# Side-chain swaps in a minibinder against a Neptunomonas histidine phosphatase family protein

The starting design is an 85-residue minibinder that rests its second and third helices against a histidine phosphatase family protein from Neptunomonas.

Target: MRLLTLVRHAKSSWKDPDLTDYERPLNKRGRRDLPHAAQRCKAQLPPPDIIIASGAVRTWITATAIHQHFGLAVPLIEDDSLYLASAEAMAALLMGQSDHHVMLVGHNPGLTELVYALSGEALDKFPTSAILHLHLNLDDWADLHLDCGIISHFDYPKLHK

Starting design: QYLSDEEFEAKVKEFRAKYDVFKKKMEGDKDGSVDKDEMNKLFQEIRAIFKQLAAGMNKMNPKQKKLWLEVGILFLEVHKMHRSQ

The predicted pose of the binder on its target:
Amino acid sequence: MRLLTLVRHAKSSWKDPDLTDYERPLNKRGRRDLPHAAQRCKAQLPPPDIIIASGAVRTWITATAIHQHFGLAVPLIEDDSLYLASAEAMAALLMGQSDHHVMLVGHNPGLTELVYALSGEALDKFPTSAILHLHLNLDDWADLHLDCGIISHFDYPKLHK
Amino acid sequence: QYLSDEEFEAKVKEFRAKYDVFKKKMEGDKDGSVDKDEMNKLFQEIRAIFKQLAAGMNKMNPKQKKLWLEVGILFLEVHKMHRSQ
């Protein structure tokens, strides 16, 4: 059994035209939602053994907020292959892992597509600051394949209005 | 203690060569008559090379990481083809 947690970054701003996409900061709603999403992640899920995020400002800030709740003993790794990654690119990264519970903080549409590939579930939405947890029927990440897991938890800010 | 770039590239070449053989055998099999024991053996050989590359997942330099992503995509295809048998 392997555990996978997928996190979509908190909501970001388009207000500053001088910033690249990589540099876009969180907007007001993202800054409000993220602390609560991070707290719920800690309360609802087993601790990850590793957190991996792209270096884009929005994903890194999201990963850092979650990491603070789980503590410094959990590695927080930057991996630029996750920046706007396809489902296939994320799967390739996962196939090289050895930890029991991996958390990825990334971007759509790749996250939604990966959930479909692994679970067969076609999500209508994967909102910003959403957290999705899968139980994968694998002994080794190298054996990652289509329909190898089930969604065990799916949480996002609108559920808590 | 992880592979040099030359050693890494040599293993990627070995992976690609076995992938090409696996793919050609699967594509030539119109009626599912391929020797399943032969294909299982070849699959395990491909998987073994993949795991040797994966052993240094967190120690790969950027050049090695780029090749790893390519290898990983091919290995997903191997899984798809093998499971269709």
């Amino acid at each position: 059994m392997r555990l996978l947690t997928l996190v979509r970054h908190a909501k970001s701003s388009w207000k500053d035209p001088d910033l690249t996409d990589y540099e876009r900061p969180l907007n007001k709603r993202g800054r409000r939602d993220l602390p609560h999403a991070a707290q719920r992640c800690k309360a609802q899920l087993p601790p990850p053994d590793i957190i991996i995020a792209s270096g884009a400002v929005r994903t890194w800030i999201t990963a850092t907020a979650i990491h603070q709740h789980f503590g410094l003993a959990v590695p927080l790794i930057e991996d630029d292959s996750l920046y706007l990654a396809s489902a296939e690119a994320m799967a390739a990264l996962l196939m090289g892992q050895s930890d029991h519970h991996v958390m990825l903080v990334g971007h759509n549409p790749g996250l939604t597509e990966l959930v479909y590939a692994l679970s067969g579930e076609a999500l209508d939405k994967f909102p910003t600051s959403a957290i999705l947890h899968l139980h994968l029927n694998l002994d080794d990440w190298a054996d990652l394949h289509l329909d190898c897991g089930i969604i065990s938890h799916f949480d996002y800010p609108k559920l808590h209005k | 203690q992880y592979l040099s770039d030359e050693e890494f590239e040599a293993k990627v070449k070995e992976f690609r060569a076995k992938y090409d053989v696996f793919k050609k055998k699967m594509e030539g099999d119109k009626d599912g008559s391929v020797d399943k024991d032969e294909m299982n053996k070849l699959f395990q050989e491909i998987r073994a090379i993949f795991k040797q590359l994966a052993a240094g997942m967190n120690k790969m330099n950027p050049k090695q990481k780029k090749l790893w992503l390519e290898v990983g995509i091919l290995f997903l295809e191997v899984h798809k083809m093998h499971r269709s048998q």

The binder covers a helical stretch of the target around Ala92, Met95 and Gly96, along with the loop from Asp140 to Leu146. All structures and binding effects here, however believable, are computed rather than measured. Each mutant is built on the incumbent, the best design so far, and compared with it.

## R83H

Binder Arg83, on helix 3, lies against target His145 and hydrogen-bonds to it. With histidine in its place, predicted affinity falls sharply. The model cannot place the mutant reliably, so any loss of reach from the shorter side chain remains conjecture.

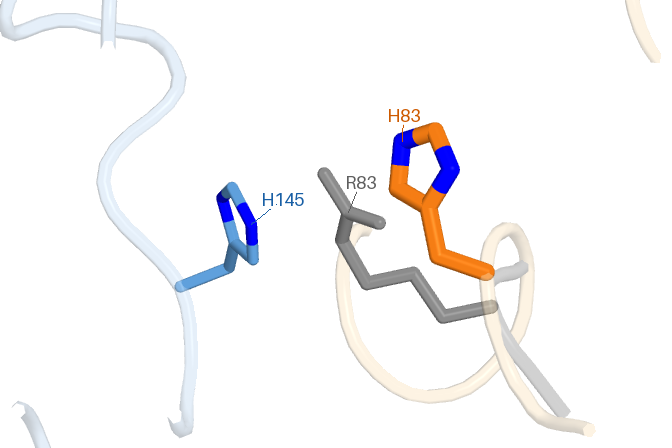
R83H near target His145, with the old side chain in gray, the new one in orange and target residues in blue. The close-ups each come from a single predicted structure, whose polar contacts are dashed; the text goes by what most predictions agree on, which may be fewer bonds.

## R47K/F50P

On binder helix 2, Arg47 forms salt bridges with target Asp140 and Asp143, while Phe50 covers target Met95 and Ala142. The pair of swaps brings a large predicted loss. No dependable pose emerges. Lysine keeps the charge, so helix-breaking proline is the likelier cause, though neither swap is tested alone.

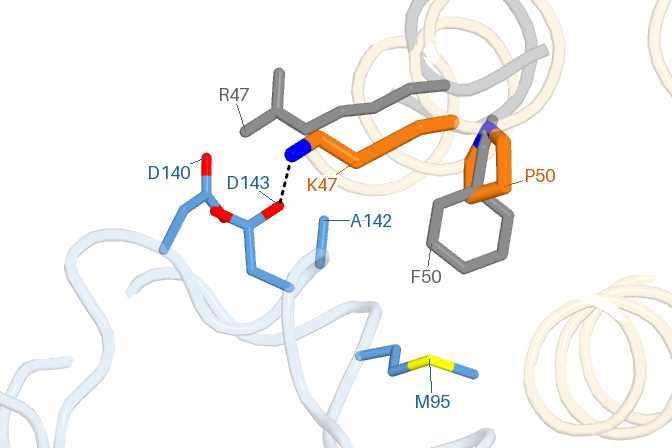
R47K/F50P beside target Met95, Asp140, Ala142 and Asp143.

## M57E/L69A/L76G

Binder Met57 touches target Leu93 and Gly96, Leu69 meets target Ser81, and Leu76 rests on target Glu88, Ala91 and Met95. This mutant is less likely to bind, by the model. It docks differently: Glu57 hydrogen-bonds to target His135, the Gly76 backbone bonds to target Asn137, and Ala69 has no lasting partner. Removing so much nonpolar surface probably undermines the original fit.

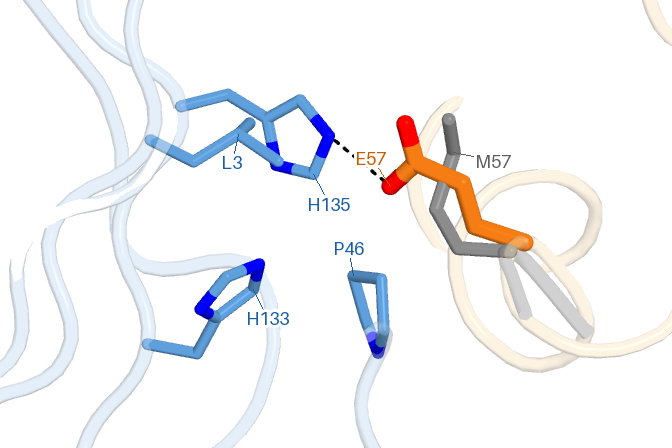
M57E near target His133 and His135, with the incumbent overlaid on the mutant's pose.

## H79M/R83Y

Binder His79 hydrogen-bonds to the backbone of target Ala142 and leans on Asp143, while binder Arg83 engages target His145. Predicted affinity falls steeply when both are replaced. The mutant's placement is uncertain. Methionine cannot donate the histidine's hydrogen bond, which may matter, but tyrosine could also contribute.

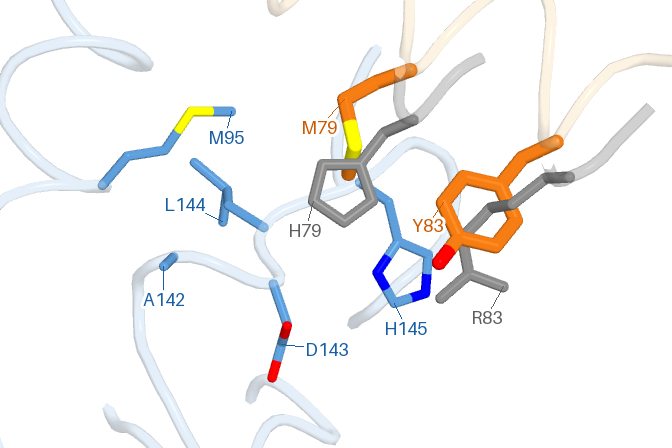
H79M/R83Y beside target Ala142, Asp143, Leu144 and His145.

## F50W/K65R/I73L

Binder Phe50 sits on target Met95 and Ala142, Lys65 pairs with target Asp79, and Ile73 touches target Glu88. Although each swap preserves chemical class, the predicted loss is large. The model settles on no trustworthy arrangement. Tryptophan may crowd its site, but the effects cannot be separated.

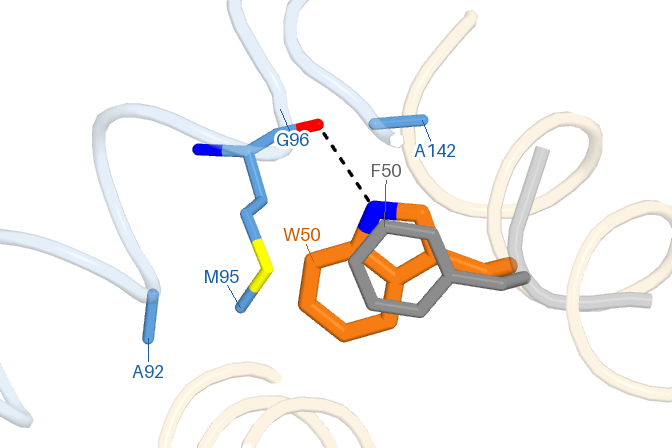
F50W beside target Ala92, Met95, Gly96 and Ala142.

## F50L/K80R

Here the binder exchanges Phe50, over target Met95 and Ala142, and Lys80, which only grazes target Leu146. By the model, the mutant is much less likely to bind. Leu50 retains Ala142 alone, Arg80 finds no stable partner, and binder Phe75 also loses Met95. Binder His79 moves its backbone bond from target Ala142 to Asp143 and meets His145. Thinner coverage of Met95 is a plausible cause.

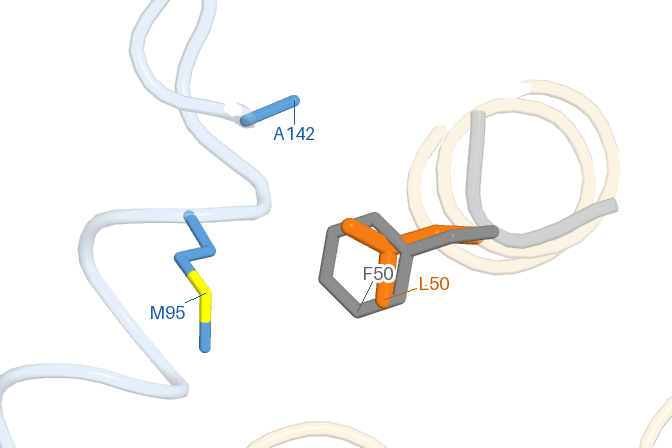
F50L beside target Met95 and Ala142.

## N58Q

Binder Asn58, on helix 2, brushes target Gln97. Lengthening it to glutamine makes predicted affinity fall markedly. Gln58 skims target Ile50 instead, and such faint contacts do not explain the result.

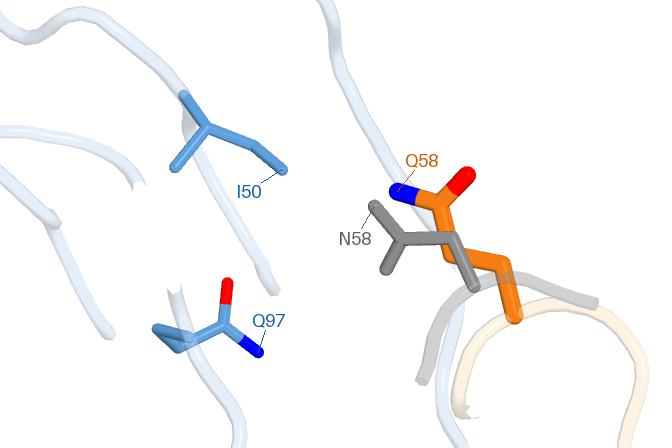
N58Q near target Ile50 and Gln97.

## H79N

Binder His79, bonded to the backbone of target Ala142 and touching Asp143, becomes asparagine. Predicted affinity rises, and this mutant becomes the incumbent. Asn79 hydrogen-bonds to the backbone of both Ala142 and Leu144 in the target. A compact amide, able to donate and accept at once, seems well matched to this loop.

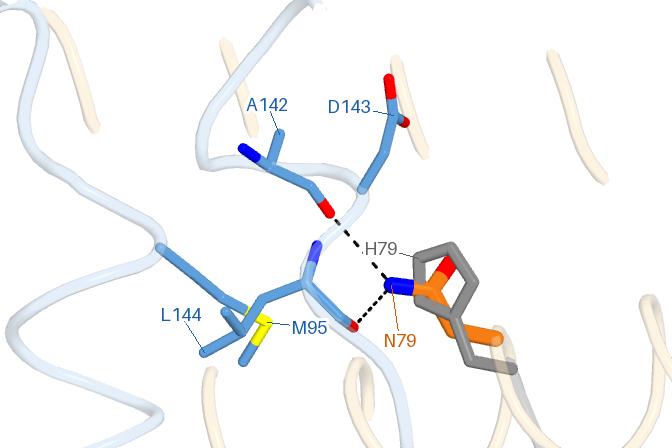
H79N beside target Met95, Ala142, Asp143 and Leu144.

## N58Q with Asn79 in place

In the new incumbent, binder Asn58 hydrogen-bonds to target Gln97. The glutamine swap again gives a large predicted loss. Gln58 makes only glancing contact with target Ile50 and Ile77. The missing bond may contribute, but it cannot explain the earlier loss, when Asn58 merely brushed Gln97.

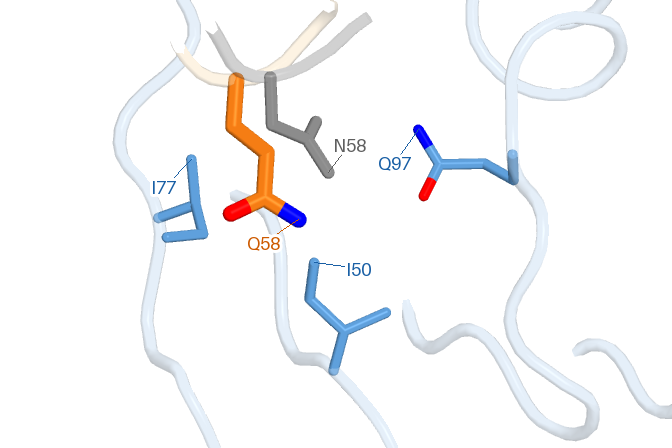
N58Q near target Ile50, Ile77 and Gln97.

## K51R

Binder Lys51, on helix 2, forms a salt bridge with target Asp140. With arginine there, the design is far less likely to bind, by the model. Arg51 keeps the bridge, so the contacts leave the drop unexplained.

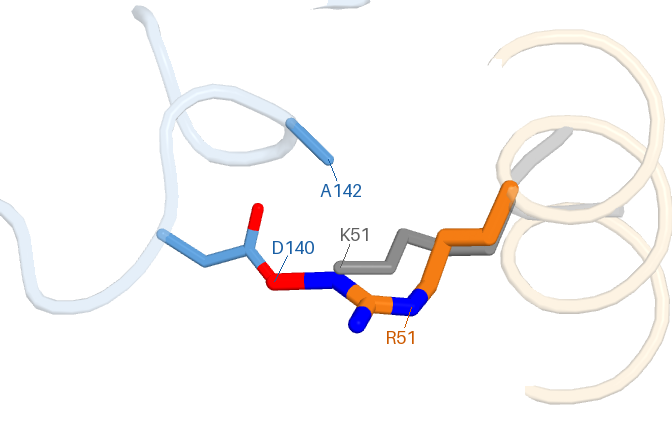
K51R beside target Asp140 and Ala142.

## G72A/L76F

On binder helix 3, Gly72 is just within reach of target Ala92 and Met95, and Leu76 lies on target Ala91 and Met95. Enlarging both yields a predicted gain, and both swaps carry forward. Ala72 settles against Ala92, while Phe76 spans target Met95, Leu144, His145 and Leu146. Binder Ile73 loses target Glu88. The ring probably fills space between the target's helix and loop, and alanine may also steady the binder helix.

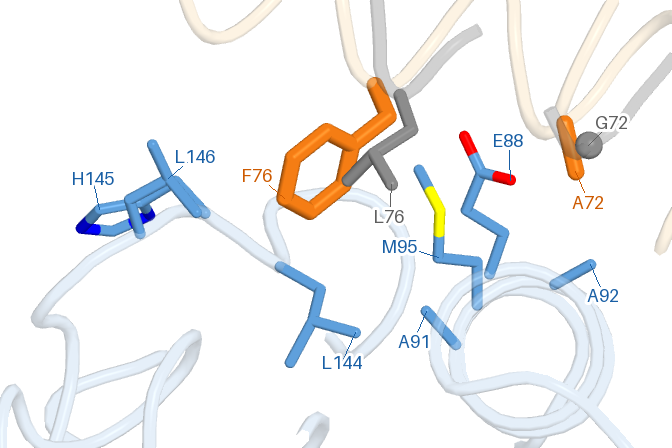
G72A/L76F with target Ala92, Met95, Leu144, His145 and Leu146.

## N58Q/W68F/R83H

Binder Asn58 lightly touches target Ile50 and Gln97. Binder Trp68 bonds to the backbone of target Ala92 and covers Gly96, and Arg83 bonds to target His145. Predicted affinity is essentially unchanged, and the incumbent stays.

Gln58 has no persistent partner, while Phe68 and His83 keep their packing without the hydrogen bonds. Binder Leu69 shifts from target Ala89 to Ala92, Phe76 trades target Leu146 for Ala91, and Lys80 meets Leu146. Both N58Q and R83H carried heavy predicted costs earlier, so the improved interface may cushion them, or Phe68 may compensate.

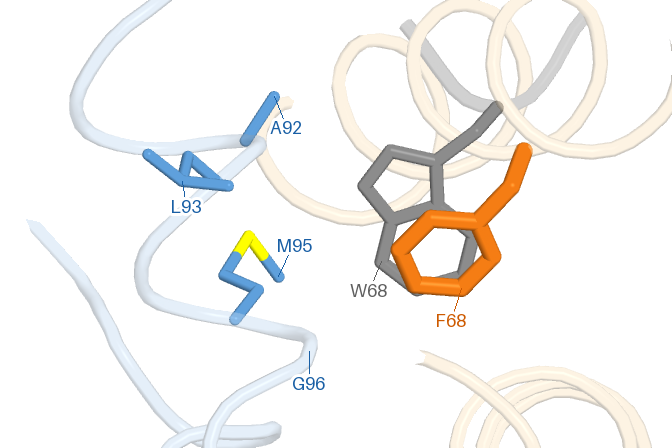
W68F beside target Ala92, Leu93, Met95 and Gly96.

## F76L/R83H

Binder Phe76, which spans target Met95 and Leu144 through Leu146, reverts to leucine, and Arg83, bonded to target His145, becomes histidine. The result is a predicted loss. Leu76 reaches only Met95, which binder Trp68 now also touches, and His83 rests on His145 without bonding. Since the previous mutant tolerates His83, the missing ring is the likelier cause.

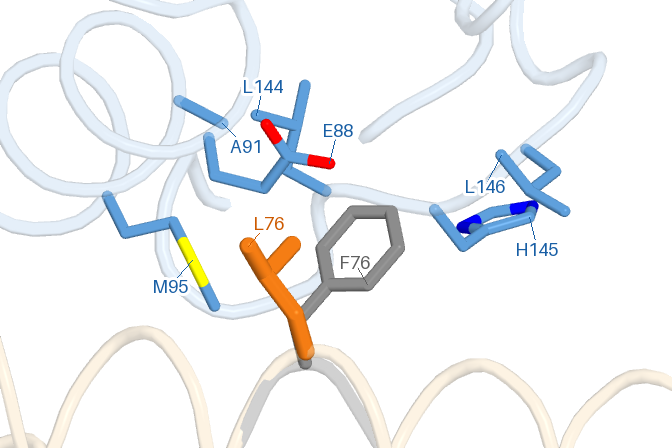
F76L with target Met95, Leu144, His145 and Leu146.

## F75Q/N79M

Binder Phe75 covers target Met95 and Ala142, and Asn79 bonds to the backbone of target Ala142 and Leu144. Predicted affinity falls a long way with these swaps. The binder shifts, leaving Gln75 without a regular partner and Met79 against target Leu144 and His145.

Binder Arg47 and Lys51 release target Asp140, with Lys51 turning to Asp143, and Met57 leaves target Leu93. New contacts from binder Trp68 to target Met95 and Ile73 to target Glu88 apparently cannot offset losing a ring and an amide together.

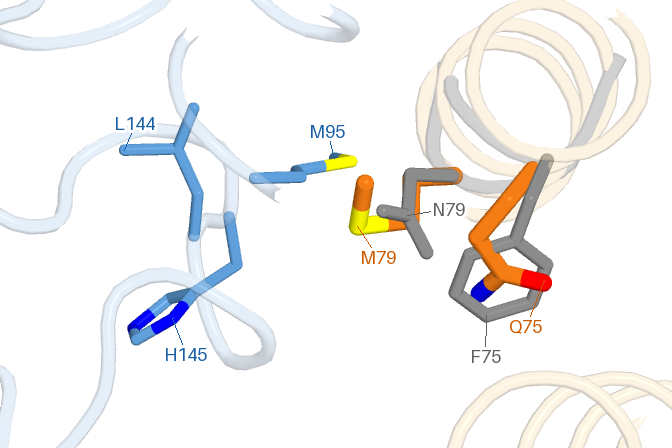
F75Q/N79M near target Met95, Leu144 and His145, with the incumbent overlaid on the mutant's pose.

## K30E/F75Y

Binder Lys30 lies in a loop with no sustained target contact, whereas Phe75 covers target Met95 and Ala142. The mutant is about as likely to bind, by the model, and is not kept. Glu30 remains unengaged and Tyr75 retains the packing, suggesting that either ring serves. Binder Lys65 gains packing against target Asp79, but binder Asn79 loses its backbone bonds, so these appear dispensable in this setting.

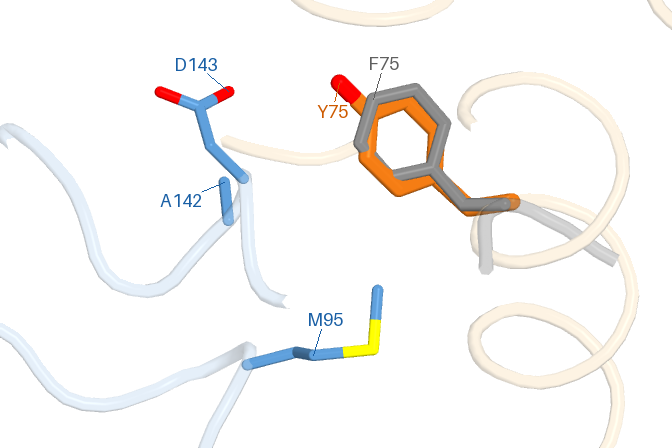
F75Y beside target Met95, Ala142 and Asp143.

## M57Y/I73V/K80T

Binder Met57 lies on target Leu93 and Gly96, while Ile73 and Lys80 have no consistent partners. With the swaps combined, predicted affinity rises, and the mutant takes over as incumbent. Tyr57 keeps the methionine's contacts and hydrogen-bonds to target Asp79. Val73 meets target Glu88, and Thr80 nestles against target Leu146 and bonds to its backbone.

Binder Trp68 adds target Met95, and Phe76 adds target Ala91 and Leu118. The Arg47 bridge to target Asp140, the Lys65 bridge to target Asp79 and the Phe75 contact with target Ala142 lapse. Hydroxyl bonds and broader packing plausibly outweigh these losses, though no single swap can be credited.

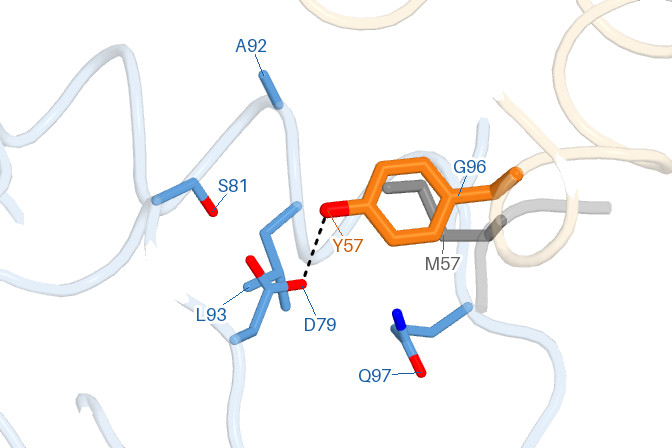
M57Y beside target Asp79, Leu93 and Gly96.

## The final design

The best design overall carries M57Y/G72A/I73V/L76F/H79N/K80T. Its predicted gain over the start is large, and its interface is modelled with confidence.

Final design: QYLSDEEFEAKVKEFRAKYDVFKKKMEGDKDGSVDKDEMNKLFQEIRAIFKQLAAGYNKMNPKQKKLWLEVAVLFFEVNTMHRSQ

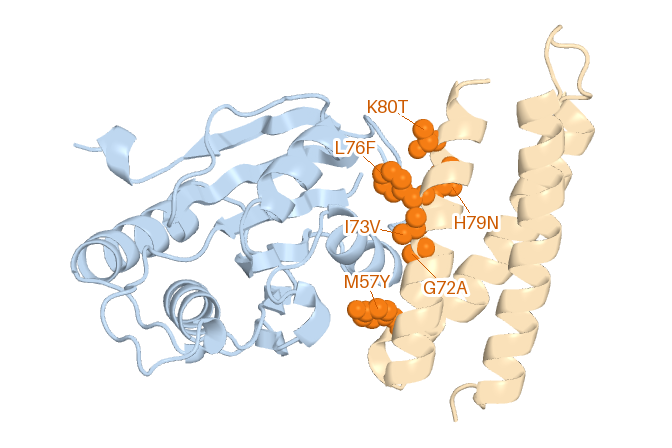
The final complex, with the target in pale blue, the binder in pale orange and side chains that differ from the start as orange spheres.

## What the target asks of a binder

The predictions favor an aromatic core around target Met95, formed by binder Phe50, Trp68, Phe75 and Phe76, with the last extending to the target's loop. Tyrosine at 75 and phenylalanine at 68 appear tolerable, each seen only alongside other swaps. Small nonpolar residues at binder positions 72 and 73 fit against target Ala92 and Glu88.

Around this core, the predictions favor polar groups of suitable reach. Binder Asn79, the only gain isolated to a single swap, and Thr80 bond to the target's loop backbone, while Tyr57 reaches target Asp79. Binder Arg47 and Lys51 pair with target Asp143 and Asp140.

The predictions disfavor arginine at binder position 51. Glutamine at 58 and histidine at 83 are risky, being tolerated only in one later combination. Mutants that replace Phe50, shrink residue 76, make 75 nonaromatic or put methionine at 79 all show predicted losses, although each includes other swaps.